The binder covers a helical face of an RNA polymerase sigma-70 region 2 domain-containing protein from Nocardioides. Aromatic and small nonpolar side chains form the middle of this surface, with acidic residues and arginines around them. The binder, an 83-residue minibinder, lies against it with its first and third helices. All structures here are predictions, and each statement about binding comes from a computed assessment of the modelled interface, with nothing measured.

Target sequence: MPQMASGRAPVALRAVSGDERRHDELEHLLVRSGRGDVDAFTELYDHLAPRVFGLVTRLVPDPAASEAITCEAFVDAWRRSASYDPERCSATAWVLVVAHRLAVRAARA

Starting binder sequence: SLFKIFRQILKAIRRMFRYWHRFRNASSESEREEAAREVEKWLKKILELLKRAESESSSSSEETPRLVKALKELLKEFLEAMA

Co-folded model of the target and the binder:
């Protein structure tokens, strides 16, 4: 399976779409979060929370539970963000893996 | 909603850290005392927000108490780093 890499350096002249620019911004926000930048983390949360919530709700439909799991995923992401490597994983994928693990735990309980 | 409370907690943590940094770098006793009061103010705000989150978790779900516990552990780590 190919690695879900993001933040690859552009080769030659590359047009940056809105989605690609957002993707690069999220990587920078998560890297800055790992350096203790709470403003960057808050912005990361604001951009990603709806997508993460969508994933969690598919596994745990209860709204109160899925809100809590989503927020806990961001707490875990914050605590682990110092070890985030943008060369290995996009910020979105990295946070979604954390959320998926928590949602699976909740669904099995 | 827990999303709103969580965002408010993040903002309060940011403010507490900004004043903690000013406390460490204070050049006068007056500045140090003001920064210390602000750190305490924002810490109290974080604790209040955690209580609000606990209140919204009076449902039967185990997930909100887990979140609140994780946030308290995170806050403890921050306070230890500041000591």
């Amino acid at each position: 399976m190919p690695q879900m890499a993001s933040g690859r350096a552009p080769v030659a002249l590359r047009a940056v779409s809105g989605d690609e620019r957002r993707h690069d911004e999220l990587e920078h926000l998560l890297v800055r979060s790992g350096r203790g930048d709470v403003d960057a983390f808050t912005e990361l949360y604001d951009h990603l929370a709806p997508r993460v919530f969508g994933l969690v709700t598919r596994l745990v439909p209860d709204p109160a539970a899925s809100e809590a799991i989503t927020c806990e995923a961001f707490v875990d992401a914050w605590r682990r963000s110092a070890s985030y490597d943008p060369e290995r994983c996009s910020a979105t994928a990295w946070v979604l893996v954390v959320a998926h693990r928590l949602a699976v735990r909740a669904a099995r309980a | 909603s827990l999303f709103k409370i969580f965002r408010q907690i993040l903002k309060a943590i940011r403010r507490m850290f900004r004043y903690w940094h000013r406390f460490r770098n204070a050049s006068s006793e007056s500045e140090r005392e003001e920064a210390a009061r602000e750190v305490e103010k924002w810490l109290k705000k974080i604790l209040e927000l955690l209580k609000r989150a606990e209140s919204e978790s009076s449902s039967s779900s185990e997930e909100t108490p887990r979140l609140v516990k994780a946030l308290k552990e995170l806050l403890k780590e921050f306070l230890e780093a500041m000591a």

Each design introduces substitutions into the baseline, the best binder so far, and is compared with it.

## Design 1: F6Y and L71V

F6Y with L71V gives a far poorer predicted binder. In the starting binder, Phe6 of helix 1 sits among the target's Tyr45, Cys71, Phe74 and Val75, and Leu71 of helix 3 also rests on Val75. The variant cannot be placed reliably, so its contacts are unknown. Either the added hydroxyl or the shorter side chain could disturb this nonpolar cluster.

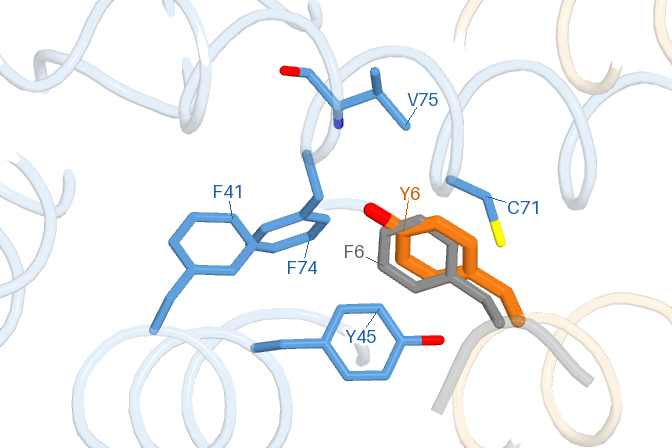
F6Y beside target Phe41, Tyr45, Cys71, Phe74 and Val75, with the old side chain gray, the new one orange and target residues blue. Dashes in these pictures mark polar contacts in a single prediction; some don't hold up in repeat predictions, and the text doesn't count them.

## Design 2: R7L and E73Y

With R7L and E73Y, predicted affinity falls sharply. The binder's Arg7 and Glu73 form salt bridges with target Asp46 and Arg79, respectively. Leu7 lies against target Tyr45 instead, while Tyr73 keeps only a packing contact with Arg79. Binder Ala70 gains contact with target Val75, but such packing seems a poor exchange for the charge pairs. The cost cannot be divided between the substitutions.

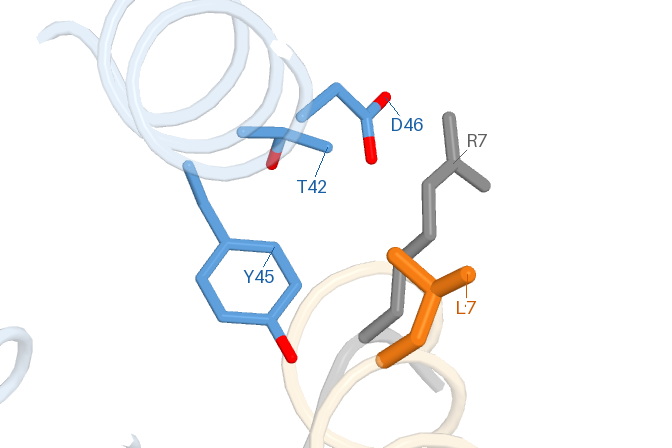
R7L with target Thr42, Tyr45 and Asp46.

## Design 3: F3M and R14Q

The design carrying F3M and R14Q is predicted to bind more tightly and becomes the baseline. Met3 keeps the phenylalanine's contacts with target Phe53, Glu67, Thr70 and Cys71 and its backbone hydrogen bond to Tyr45. It also reaches Ala49 and adds a backbone hydrogen bond to Glu67, perhaps because a flexible chain fits this recess better than a ring.

Binder Gln14 stays against target Val38 and Asp39, hydrogen bonding to the latter where arginine made a salt bridge. On helix 3, Arg66 gains a salt bridge to target Glu72, Glu63 is no longer near that like charge, and Glu73 loses its bridge to target Arg79. Neither substitution can be credited alone.

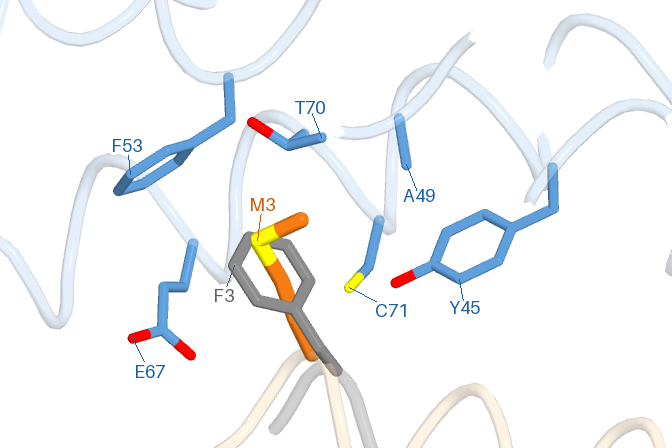
F3M among target Tyr45, Ala49, Phe53, Glu67, Thr70 and Cys71.

## Design 4: I13Q and T64R

I13Q and T64R together come out behind in the prediction. Binder Ile13 rests on target Val38, which the polar glutamine only brushes. Binder Thr64 grazes target Ala64 and Ala68, and arginine grazes only Ala68, finding no charged partner. Binder Met3 also loses its hydrogen bond to target Glu67, and binder Phe78 leaves target Trp78, suggesting a more general loosening.

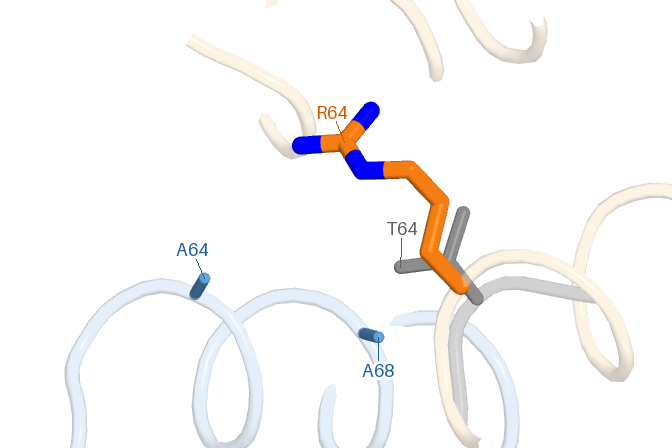
T64R near target Ala64 and Ala68.

## Design 5: E77D

E77D is predicted to be tolerated, with essentially no change, and the baseline stays. The shorter aspartate keeps the salt bridge from helix 3 to target Arg79, so charge may matter more than length here. Other shifts appear to cancel: for example, binder Glu73 regains its bridge to Arg79, while binder Arg66 loses its bridge to target Glu72.

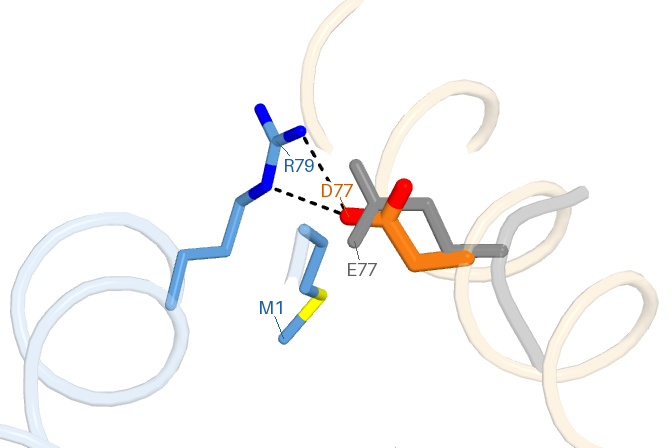
E77D with target Met1 and Arg79.

## Design 6: L2M and E63L

Combining L2M with E63L lowers predicted affinity. Binder Leu2 lies against target Glu67 and Ala68, whereas methionine retains only the backbone hydrogen bond to Glu67. Binder Leu63 touches target Ala65 and Ile69 as glutamate does, but carries no charge. Lost packing at the start of helix 1 and lost charge on helix 3 are both plausible causes.

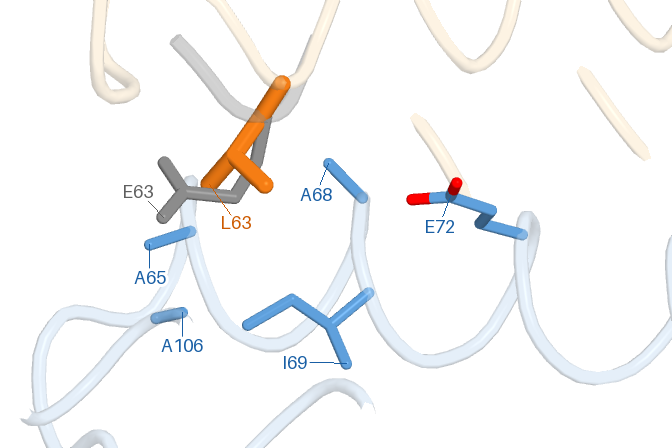
E63L beside target Ala65, Ala68, Ile69, Glu72 and Ala106.

## Design 7: E63Q

E63Q alone yields a poorer predicted binder. Glutamine is close to glutamate in size, yet it keeps the contact with target Ile69 and loses that with Ala65. Binder Glu63 has no salt bridge across the interface, so any benefit of its charge is probably indirect, and the contacts explain the result only in part.

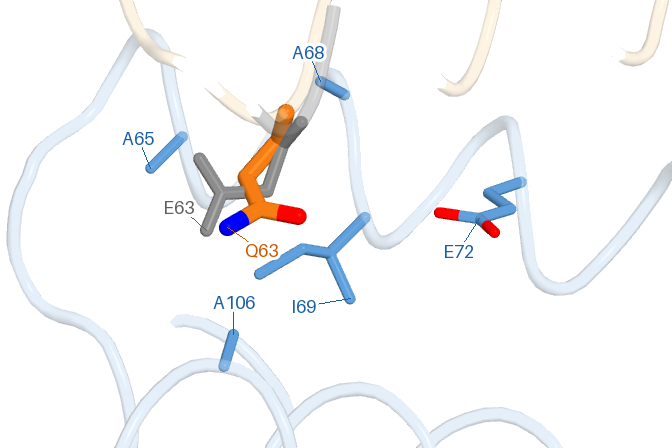
E63Q beside target Ala65, Ala68, Ile69, Glu72 and Ala106.

## Design 8: L10N and L67D

The pair L10N and L67D is predicted to be severely damaging. In the baseline, binder Leu10 nestles against target Phe41, Thr42, Tyr45 and Trp78, and binder Leu67 against target Cys71 and Glu72. No dependable binding arrangement emerges for the variant. Burying polar groups in place of leucines is likely costly, and the aspartate could also repel Glu72, although neither substitution is tested separately.

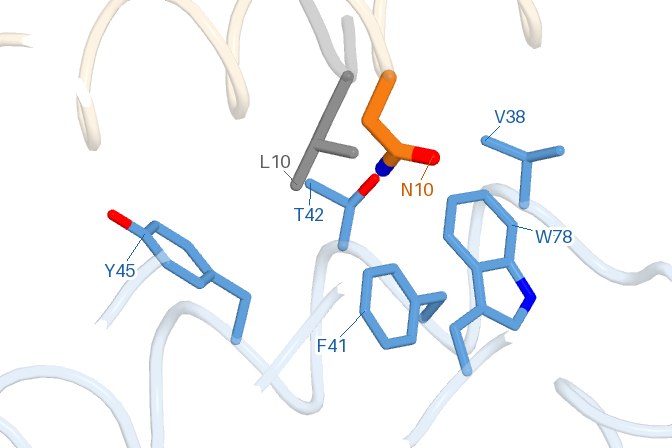
L10N, with the variant laid onto the earlier design's pose, among target Val38, Phe41, Thr42, Tyr45 and Trp78.

## Design 9: L71Y and F78A

L71Y with F78A comes out far behind in the prediction. The substitutions replace the helix 3 residues that meet target Val75 and Trp78, respectively, and the variant's position on the target is too uncertain to describe. Tyrosine may crowd the first site, while alanine removes an aromatic partner from the second. Both smaller and larger replacements for binder Leu71 have now fared badly, though each had a companion substitution.

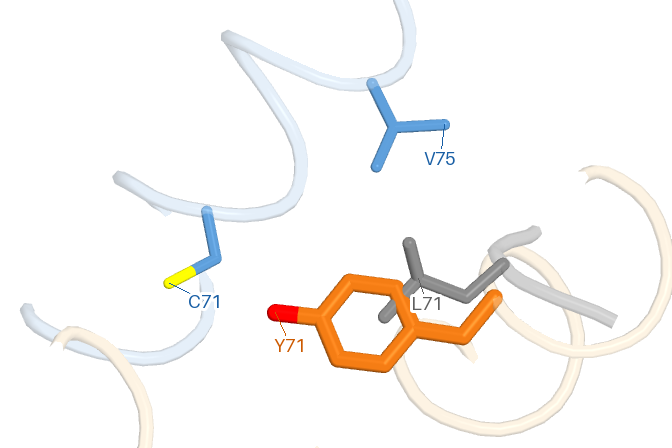
L71Y beside target Cys71 and Val75.

## Design 10: E63D and F78Y

A binder with E63D and F78Y is predicted to bind more weakly. Its Asp63 keeps the negative charge and still touches target Ala65 and Ile69. Its Tyr78 stays on target Trp78 and additionally reaches Val38. The contacts do not account for the decline, which could stem from either substitution.

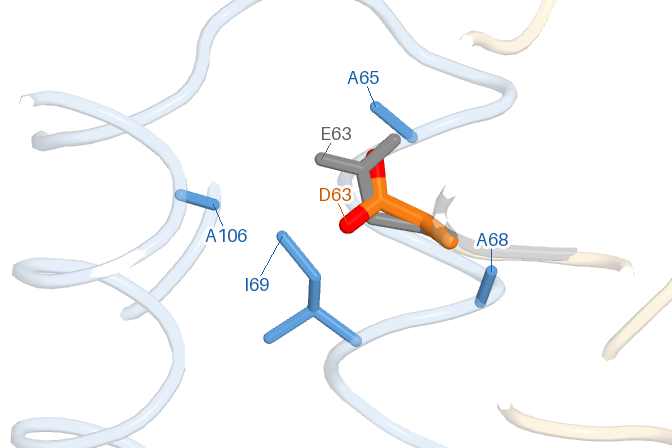
E63D with target Ala65, Ala68, Ile69 and Ala106.

## Design 11: R66S

Predicted affinity falls with R66S. Binder Arg66 lies along target Glu72 and forms a salt bridge with it, at the price of approaching the positive target Arg105. Serine avoids that repulsion but offers Glu72 only a hydrogen bond, and binder Glu63 shifts from target Ala65 to Ala106. The arginine's packing and charge pairing appear to outweigh the repulsion.

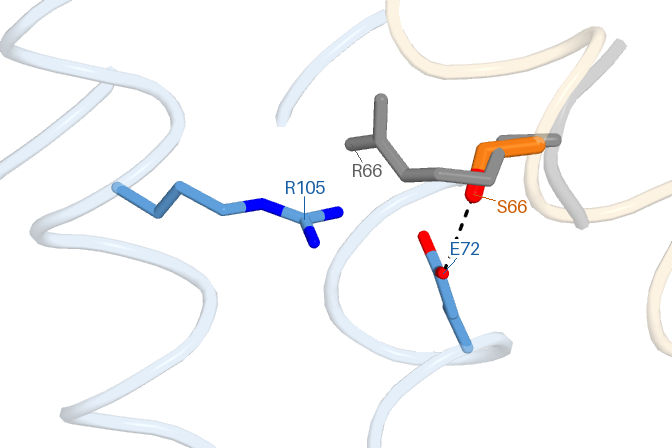
R66S with target Glu72 and Arg105.

## Design 12: F6Y

On its own, F6Y makes a much poorer predicted binder. The tyrosine touches the same target residues as phenylalanine: Tyr45, Cys71, Phe74 and Val75. Binder Phe78 gains contact with target Val38, and binder Met3 loses its hydrogen bond to target Glu67. These shifts seem small for such a loss, and a likelier cause is a hydroxyl buried without a partner. F6Y could therefore suffice to explain Design 1, leaving the effect of L71V unknown.

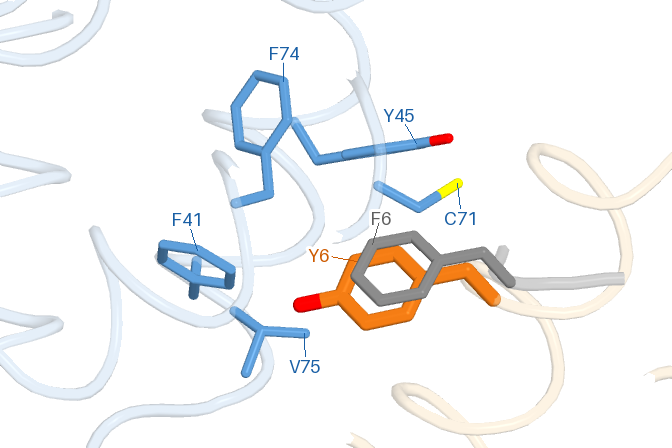
F6Y among target Phe41, Tyr45, Cys71, Phe74 and Val75.

## Design 13: A70I

A70I leaves predicted affinity about level and is not carried forward. Binder Ala70 only skims target Val75 and Arg79, whereas isoleucine settles against Glu72 and Val75, and binder Lys11 gains contact with target Thr42. However, binder Leu71 loses target Val75 and binder Leu74 loses target Trp78. The extra bulk apparently redistributes packing along helix 3 without improving it.

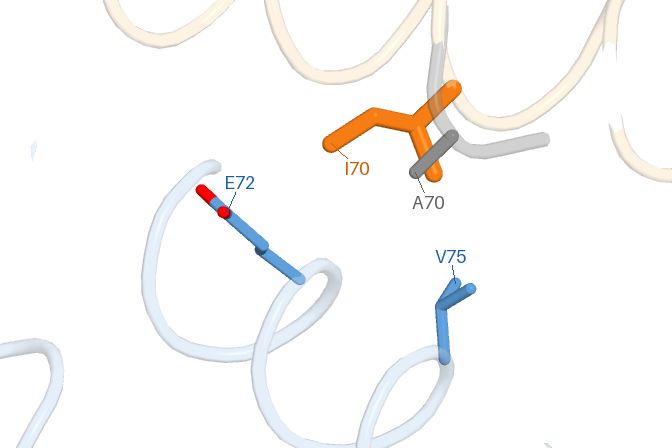
A70I beside target Glu72 and Val75.

## Design 14: M3V and I13M

Together, M3V and I13M are predicted to weaken binding greatly. Of the methionine's target partners, binder Val3 keeps only Glu67, and the backbone hydrogen bonds disappear. Binder Met13 makes scant contact with target Val38, and binder Glu63 again approaches the like-charged target Glu72. Valine looks too short for a recess that methionine and phenylalanine both reach, though I13M may share the cost.

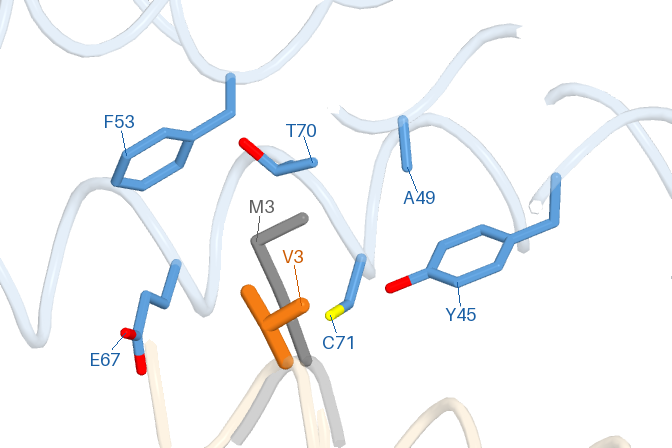
M3V among target Tyr45, Ala49, Phe53, Glu67, Thr70 and Cys71.

## Design 15: F17V

F17V is predicted to be advantageous, and this design becomes the baseline. Binder Phe17 rests on target Val38, while the smaller valine makes no lasting contact with the target. Binder Phe78 now reaches Val38, so removing one ring may make room for another on the opposite helix. That contact also appears in Design 12, however, and so does not guarantee a gain.

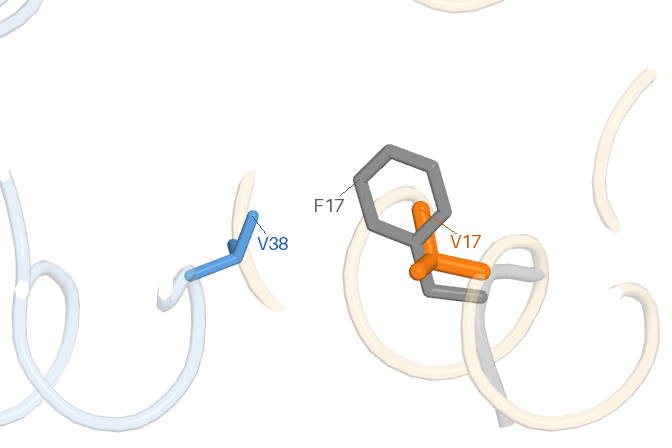
F17V near target Val38.

## Design 16: R66S

Applied to the new baseline, R66S again comes out behind in the prediction. As before, a hydrogen bond from serine replaces the arginine's packing and salt bridge with target Glu72, and the repulsion from target Arg105 disappears. The repeated result supports a preference for the long, basic side chain.

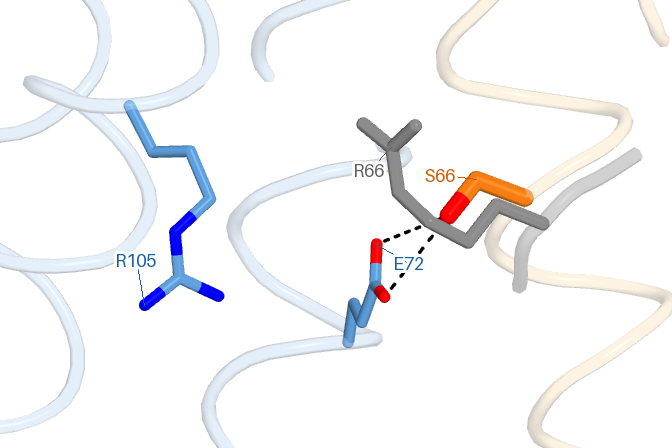
R66S beside target Glu72 and Arg105.

## What the target asks of a binder

The best binder is Design 15, which carries F3M, R14Q and F17V. It is predicted to bind far more tightly than the starting binder, and its interface is modelled with confidence.

Final binder sequence: SLMKIFRQILKAIQRMVRYWHRFRNASSESEREEAAREVEKWLKKILELLKRAESESSSSSEETPRLVKALKELLKEFLEAMA

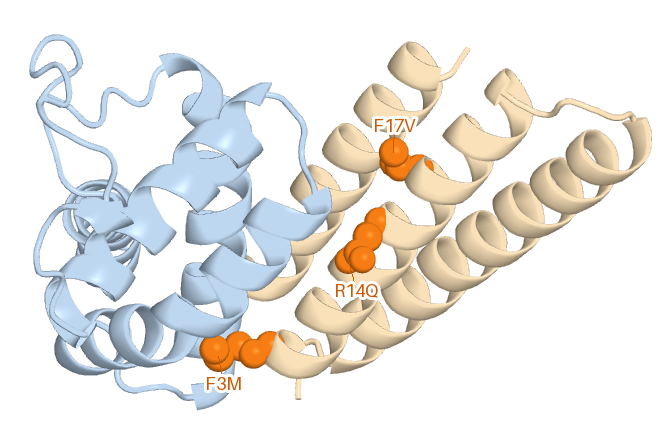
The final complex, with the target pale blue, the binder pale orange and side chains that differ from the start shown as orange spheres.

The predictions favor a nonpolar core. On binder helix 1, this means a long, flexible residue at position 3 reaching target Ala49 and Phe53, phenylalanine at 6 against target Tyr45 and Phe74, and Leu2, Leu10 and Ile13 alongside. On helix 3, Leu67, Leu71 and Phe78 cover the target from Cys71 to Trp78. Valine is preferred to phenylalanine at binder position 17. Apart from positions 6 and 17, this evidence comes from paired substitutions.

Around the core, the predictions favor complementary charge: binder Arg7 with target Asp46, binder Arg66 with target Glu72, and either acidic residue at binder position 77 with target Arg79. Target Asp39 accepts a hydrogen bond from binder Gln14 alongside a salt bridge from binder Arg18. Glutamate remains the preferred residue at binder position 63, for unclear reasons.

The clearest substitutions to avoid are tyrosine at binder position 6, serine at 66 and glutamine at 63. With less certainty, the predictions also argue against a short side chain at 3, polar replacements for the core leucines, and added bulk that merely displaces neighbouring contacts.